A minibinder against a putative pre-16S rRNA nuclease

The target is a putative pre-16S rRNA nuclease from an Armatimonadota bacterium.

Target sequence: MRFLAIDYGTKRIGLAACDELEFGAYPLTTIHRSRSLRHDLGEILRLATGEQIQAIVIGLPLNADGSHGPSAQAATEFSRALSKMTTLPISLHDEYGTTADAEEMMLEADISRAKRREKIDQMAAASILRSFLRHRADEKRKGQTTQPEPSADKQVP

Starting binder sequence: SEEEIRELVRRIQELLAKRGDYVQVGRDPEGRYWLYLEEKGKSRLVLESKDAAEVIRELRRILRELQ

Backbone model:
């Protein structure tokens, strides 16, 4: 299944995708937020159509204790708004930790600051998707080993 | 050679899973490979390249270090 992963931000939205085999994630592009959320959502959905995306994953940046902070609330509202404009399945994926560490990955001196920032956003989206694909792969293995499922959030609207 | 990349990734992942670590290779529509290694919850981009042989050499190096 071809997934699109979204790292939602107030200024920029990072996008990543995977191939139909779900082998691994790759960075796709960065959308710079406009004054209109509806316009930004429309741009995402045009990209999703052009990339033949079949489902969408949105990062849910929970607090360390699993509670919803302002960032998680914003991602949830974004997901709700997007769901009103598409029939594509949308999942929220709990991503605790290292989105900010994308900056450490982009320490190349010959990358401009603007290009580095766009790359960091796309890499954060790719990190969300890598985590999601890892979770899907583990779910398939557990189905073969009869282990109980540990997660309560595998179907988050 | 993509089949070889997948097989190397599976073998490396078997060793890394015991540590709670992770390896992943994505291939974008332009044919570029994106090799990631996650260790202790931190993800690194090890290599991005359109050259599958370069990716295979890096994966073999990682596998040797884990064995």
């Amino acid at each position: 299944m071809r997934f699109l992963a979204i790292d939602y931000g107030t200024k920029r939205i990072g996008l990543a995708a995977c191939d139909e085999l779900e082998f691994g994630a790759y960075p796709l592009t960065t959308i710079h937020r406009s004054r209109s959320l509806r316009h930004d959502l429309g741009e995402i959905l045009r990209l999703a159509t052009g990339e033949q995306i079949q489902a969408i994953v949105i990062g849910l940046p929970l607090n360390a204790d699993g509670s919803h902070g302002p960032s998680a609330q914003a991602a949830t509202e974004f997901s709700r708004a997007l769901s009103k404009m598409t029939t594509l399945p949308i999942s929220l994926h709990d991503e605790y930790g290292t989105t900010a560490d994308a900056e450490e990955m982009m320490l190349e001196a010959d990358i401009s600051r603007a290009k580095r920032r766009e790359k960091i956003d796309q890499m954060a989206a790719a990190s969300i998707l890598r985590s999601f694909l890892r979770h899907r792969a583990d779910e398939k293995r557990k189905g073969q080993t009869t282990q109980p499922e540990p997660s309560a959030d595998k179907q988050v609207p | 050679s993509e089949e070889e990349i997948r097989e190397l990734v599976r073998r490396i992942q078997e060793l890394l899973a015991k540590r709670g670590d992770y390896v992943q290779v994505g291939r974008d529509p332009e044919g570029r490979y994106w090799l990631y290694l996650e260790e202790k919850g931190k993800s690194r981009l090890v290599l991005e390249s359109k050259d599958a042989a370069e990716v295979i050499r890096e994966l073999r190096r990682i596998l040797r270090e884990l064995q």

Every structure here, and every gain, loss or lack of change, is a computed estimate rather than a measurement.

1. The first mutant carried S43E, in the binder's third strand, where the serine hydrogen-bonded to target R130. The mutation was predicted to improve binding, and this became the working design. The glutamate formed a salt bridge with R130, hydrogen-bonded to target S127 and lay against target M105. Elsewhere, binder Y36 gained a hydrogen bond to R130, and binder K42 paired with target E108. A longer, negatively charged side chain probably made a better partner for the arginine.

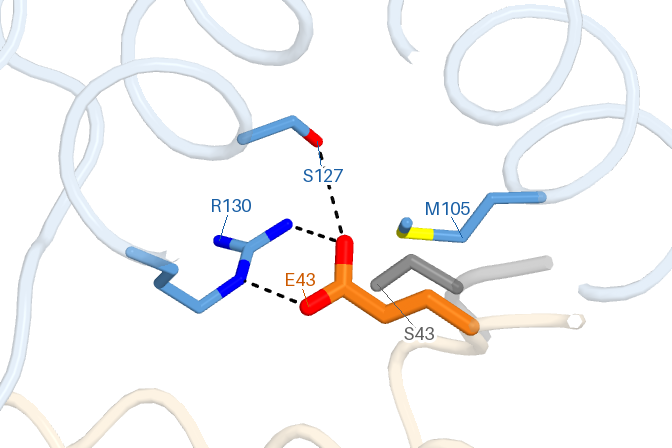
S43E with target M105, S127 and R130; in the close-ups the old side chain is gray, the new one orange and the target's residues blue. Dashes in these pictures mark polar contacts in a single prediction; the text counts only contacts that most of the models share.

2. E38W and E43W replaced the glutamates in the binder's second and third strands that formed salt bridges with target R134 and R130, respectively. The mutant was expected to be a much weaker binder. It could not be placed reliably on the target. Losing both charge pairs and having to accommodate two large rings were plausible causes, though their effects could not be separated.

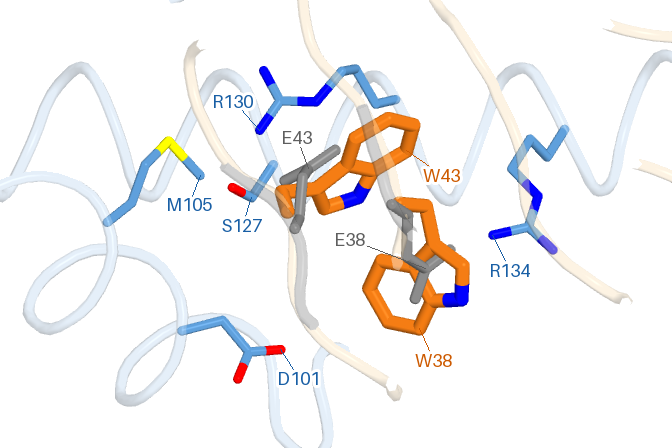
E43W and E38W laid onto the earlier design's pose, with target M105, S127, R130 and R134.

3. D28Q lengthened a first-strand residue that rested against target Y26, while E43S put serine back at the position facing target R130. The calculation disfavored the pair. No dependable binding mode emerged. Serine could not supply the salt bridge, and glutamine may have fitted poorly beside the tyrosine.

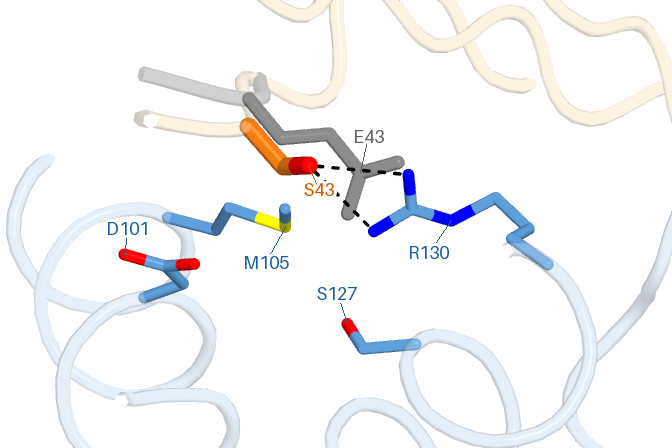
The E43S site, with target D101, M105, S127 and R130.

4. Q24D was combined with E43T. Binder Q24, in the first strand, lay against target G24 and R130 and hydrogen-bonded to the backbone of R130, whose side chain paired with binder E43. The modelled interaction got weaker. The aspartate stayed against both target residues but bonded to the backbone of target A25 instead, and the threonine only grazed target D101, M105 and R130. The hydrogen bond from binder Y36 and the salt bridge from binder K42 also disappeared. Both replacements were probably too short to hold R130 as before.

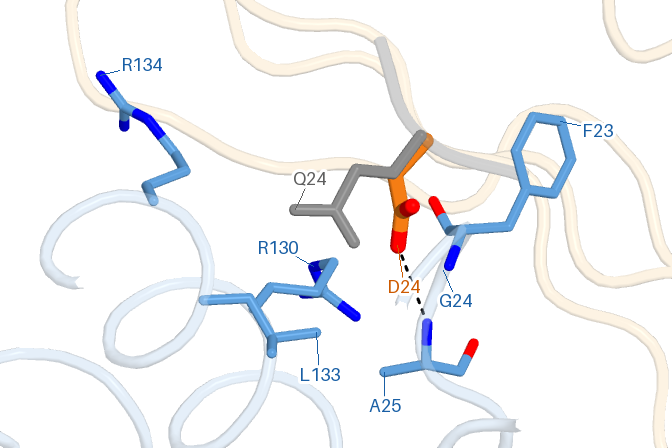
Q24D with target G24, A25, R130 and R134.

5. E2D shortened an acidic residue in the binder's first helix that had no lasting contact with the target. It was predicted to be harmless but no improvement, and was not kept. The aspartate made no persistent contact either. Target D19 had been close by in the starting model, and this swap left any repulsion between like charges unresolved.

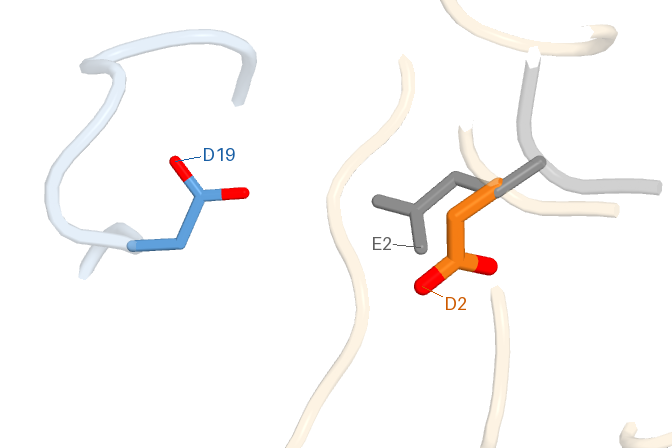
E2D with target D19.

6. G26L added a side chain in the binder's first strand, where glycine just brushed target G24 and A25, and E38S removed the carboxylate paired with target R134. Together they were predicted to impair binding severely. The model gave no trustworthy arrangement of the two chains. Glycine may have allowed a close approach that leucine blocked, but the lost salt bridge could also have been responsible.

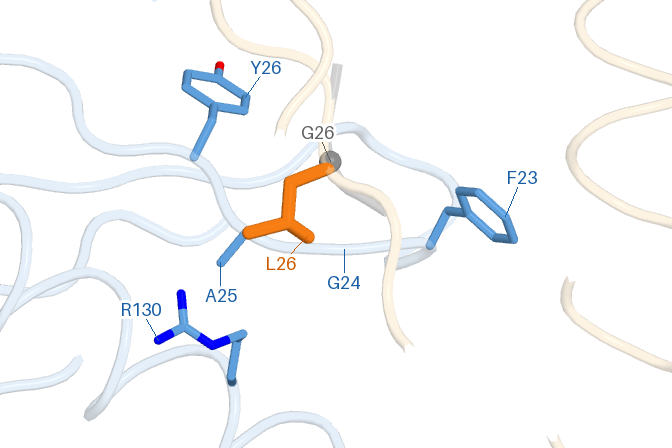
G26L laid onto the earlier design's pose, with target G24, A25, Y26 and R130.

7. Next, G26L was paired with D28L, putting leucines at the glycine near target G24 and A25 and at the aspartate against target Y26. This mutant was strongly disfavored by the calculation. Its position on the target was uncertain. Binder E38 was intact this time, so added bulk along the first strand looked like the problem, although either leucine might have sufficed.

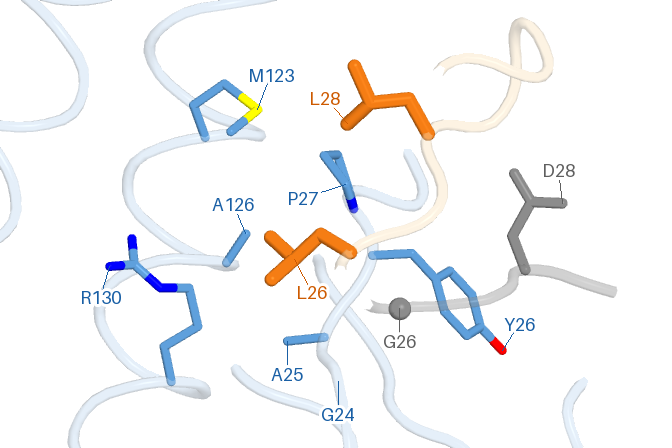
G26L and D28L with target G24, A25, Y26 and P27.

8. V25A trimmed a first-strand valine that touched target F23, and E43L replaced the glutamate engaging target M105, S127 and R130. The combination was predicted to be very harmful. No convincing complex was obtained. Alanine offered less surface to the phenyl ring, and leucine, though chemically suited to methionine, could form neither the hydrogen bond nor the salt bridge. Either loss may have mattered.

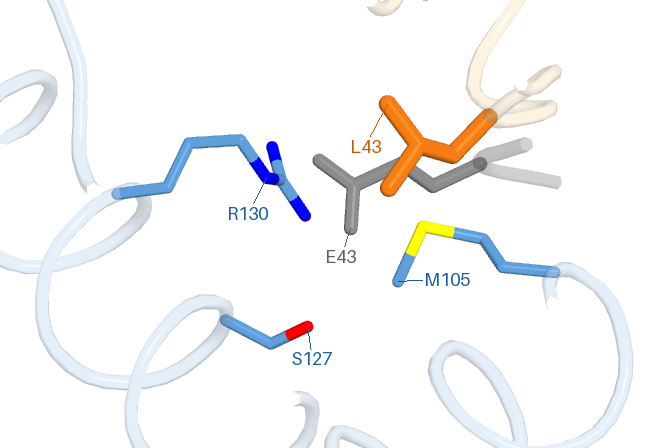
E43L with target M105, S127 and R130.

9. V9I added a methyl group to a residue in the binder's first helix that sat against target F23. The modelled interaction was essentially unchanged, and the working design kept valine. Isoleucine touched the same ring, suggesting that the site had room for either branched hydrophobic residue but gained nothing from the extra carbon.

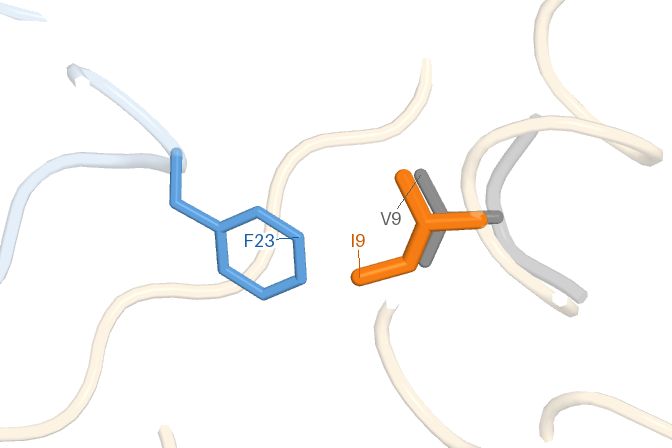
V9I with target F23.

10. Q24V, on its own, replaced the glutamine that lay against target G24 and R130 and bonded to the R130 backbone. The mutant was expected to be a far weaker binder. It had no well-defined placement on the target. Valine generally suits a strand, but it is short and its side chain cannot hydrogen-bond. Taken with the Q24D mutant, this suggested that the position needed both the reach and the polar tip of glutamine.

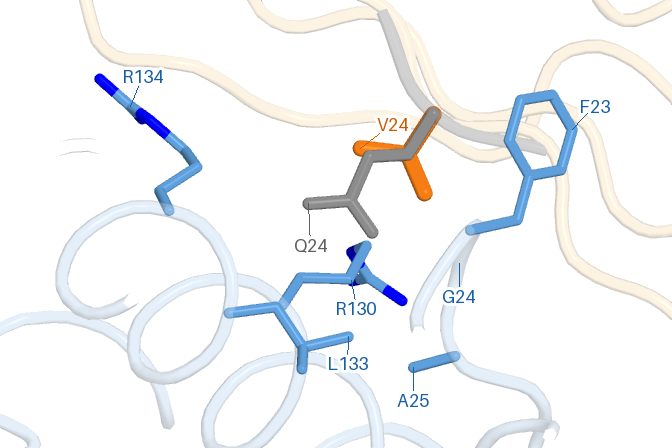
Q24V laid onto the earlier design's pose, with target G24, A25, R130 and R134.

11. D28L was then made alone, changing the aspartate beside target Y26. It was predicted to impair binding sharply. The binder again lacked a reliable position, so this leucine was damaging even without G26L. A hydrophobic residue might seem a natural neighbor for tyrosine, but the space may have been too tight, as the D28Q mutant had also hinted.

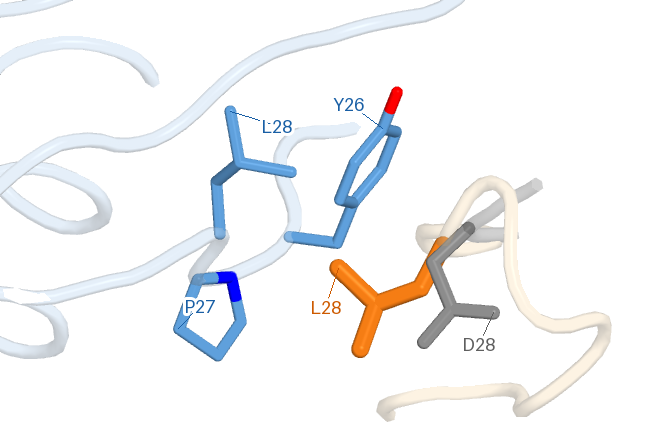
D28L laid onto the earlier design's pose, with target Y26, P27 and L28.

12. V9G removed a helical side chain touching target F23, and E43K reversed the charge facing target R130. The modelled interaction got much weaker. The calculation could not settle on a complex. Both mutations had likely costs: glycine gives up hydrophobic contact and tends to destabilize a helix, while lysine should repel the arginine.

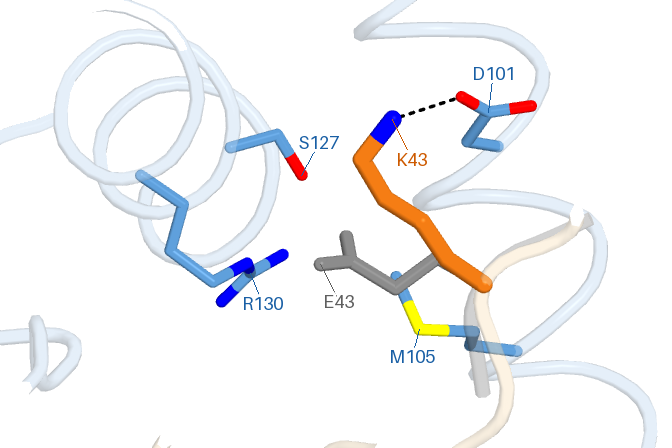
E43K with target D101, M105, S127 and R130.

13. D28R and L45K placed positive charges at the aspartate against target Y26 and at a third-strand leucine against target M105. The pair was heavily disfavored. There was no credible binding mode to inspect. Arginine was another larger residue at position 28, and lysine brought a charge to a hydrophobic contact, so either could have been at fault.

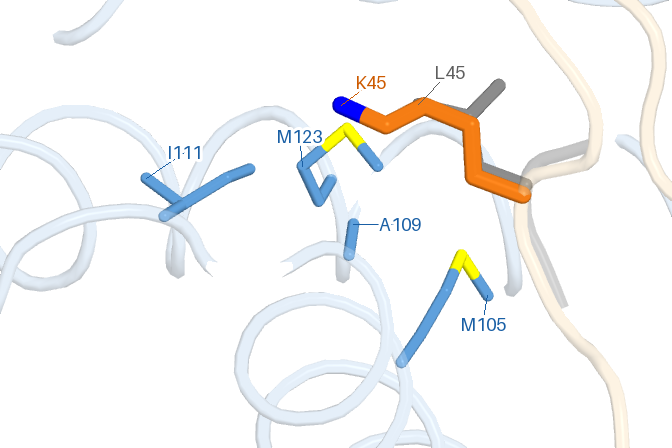
L45K laid onto the earlier design's pose, with target M105, A109, I111 and M123.

14. R6Y was made with D28A. Binder R6, in the first helix, formed a salt bridge with target D19 and touched target L21 and F23, while binder D28 rested against target Y26. The mutations were predicted to be helpful, and both entered the working design. The tyrosine hydrogen-bonded to D19 and kept the contacts with L21 and F23, and the alanine still met Y26. Binder V25 also gained backbone-to-backbone hydrogen bonds with target F23 and G24. A smaller residue at 28 may have let the strand settle closer, or the aromatic ring at 6 may have suited its hydrophobic neighbors; neither was tested alone.

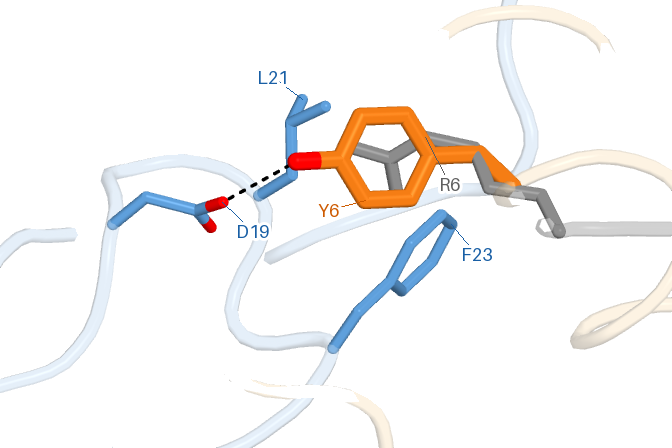
R6Y with target D19, L21 and F23.

15. Q13R, in the binder's first helix, was combined with K42R, in its third strand. Neither old residue held a consistent target contact in the working design at this point. The mutant was expected to be a much stronger binder and became the new working design. Binder R13 lay against target F23 and hydrogen-bonded to its backbone, whereas binder R42 found no regular partner. The binder also shifted: its Y6 lost contact with target L21 and the hydrogen bond to target D19, and its Q24 left target G24. Arginine's ability to lie along a ring while donating a hydrogen bond made R13 the likelier contributor, but the two mutations were never separated.

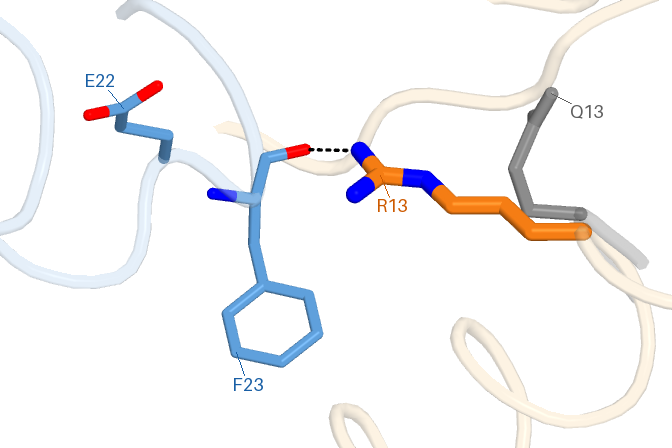
Q13R with target E22 and F23.

16. E38Q and E43Q neutralized the binder glutamates paired with target R134 and R130 while preserving their shape. The modelled interaction got weaker. Each glutamine still touched and hydrogen-bonded to its arginine. With a shift of the binder, its Y6 regained target D19 and L21, its Y36 and Q43 reached target M105, and its Y22 lost target A137. The added contacts apparently did not compensate, which suggested that negative charge mattered at one or both positions.

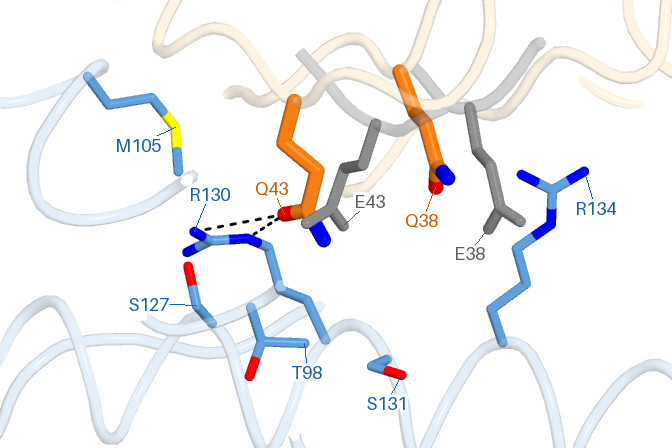
E43Q and E38Q with target M105, S127, R130 and R134.

17. R27P put proline into the binder's first strand, at a residue that made only glancing contact with target Y26. It was predicted to be very harmful. The proline itself lay against Y26, but the binder moved: its A28 lost Y26, and its W34 left target Y26 and P27 for target E103. Proline lacks a backbone NH and restricts the chain, so it probably distorted the strand and displaced these neighboring contacts.

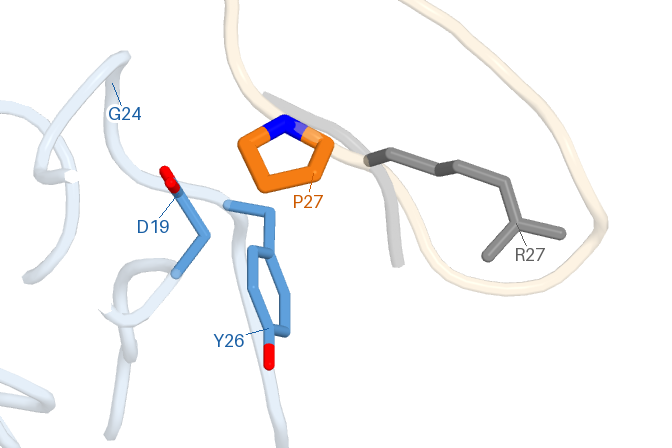
R27P with target D19, G24 and Y26.

The best design overall was mutant 15, carrying R6Y, Q13R, D28A, K42R and S43E. It was predicted to bind much more strongly than the starting design, and its interface was modelled with confidence.

Final binder sequence: SEEEIYELVRRIRELLAKRGDYVQVGRAPEGRYWLYLEEKGRERLVLESKDAAEVIRELRRILRELQ

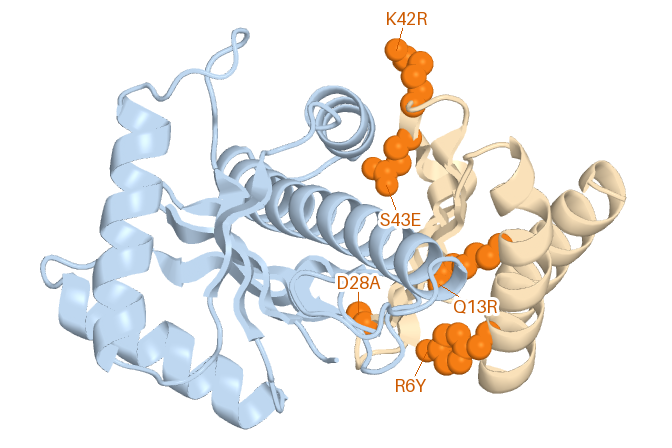
The whole final complex, with the target pale blue, the binder pale orange and the side chains that differ from the start as orange spheres.

On this target, the predictions favor acidic side chains facing R130 and R134, supplied here by binder E43 and E38. Glutamate at 43 was the only gain traced to a single mutation, and every mutant replacing either glutamate fared worse, though always with a second change present. The calculation also prefers glutamine at binder position 24, which reaches the R130 backbone. Binder Y36 lies against R130 and binder Y22 against target R134 and A137, but neither tyrosine was varied.

Around target F23, the favored design offers hydrophobic surface and long side chains from binder Y6, V9, R10 and R13, with isoleucine equally acceptable at 9. Hydrogen bonds from binder R13 to the F23 backbone, and from the backbone of binder V25 to that of target F23 and G24, complete this patch. Target Y26 is met by binder A28, P29 and W34, and a small residue seems to suit position 28. Target M105 is covered by binder L45 and E48.

The predictions argue against leucine at binder position 28, valine at 24 and proline at 27, each strongly disfavored on its own. On the less certain evidence of paired mutations, they also discourage bulk at 26, smaller residues at 9 and 25, a positive charge at 45, and neutral or basic replacements for the glutamates facing the target's arginines.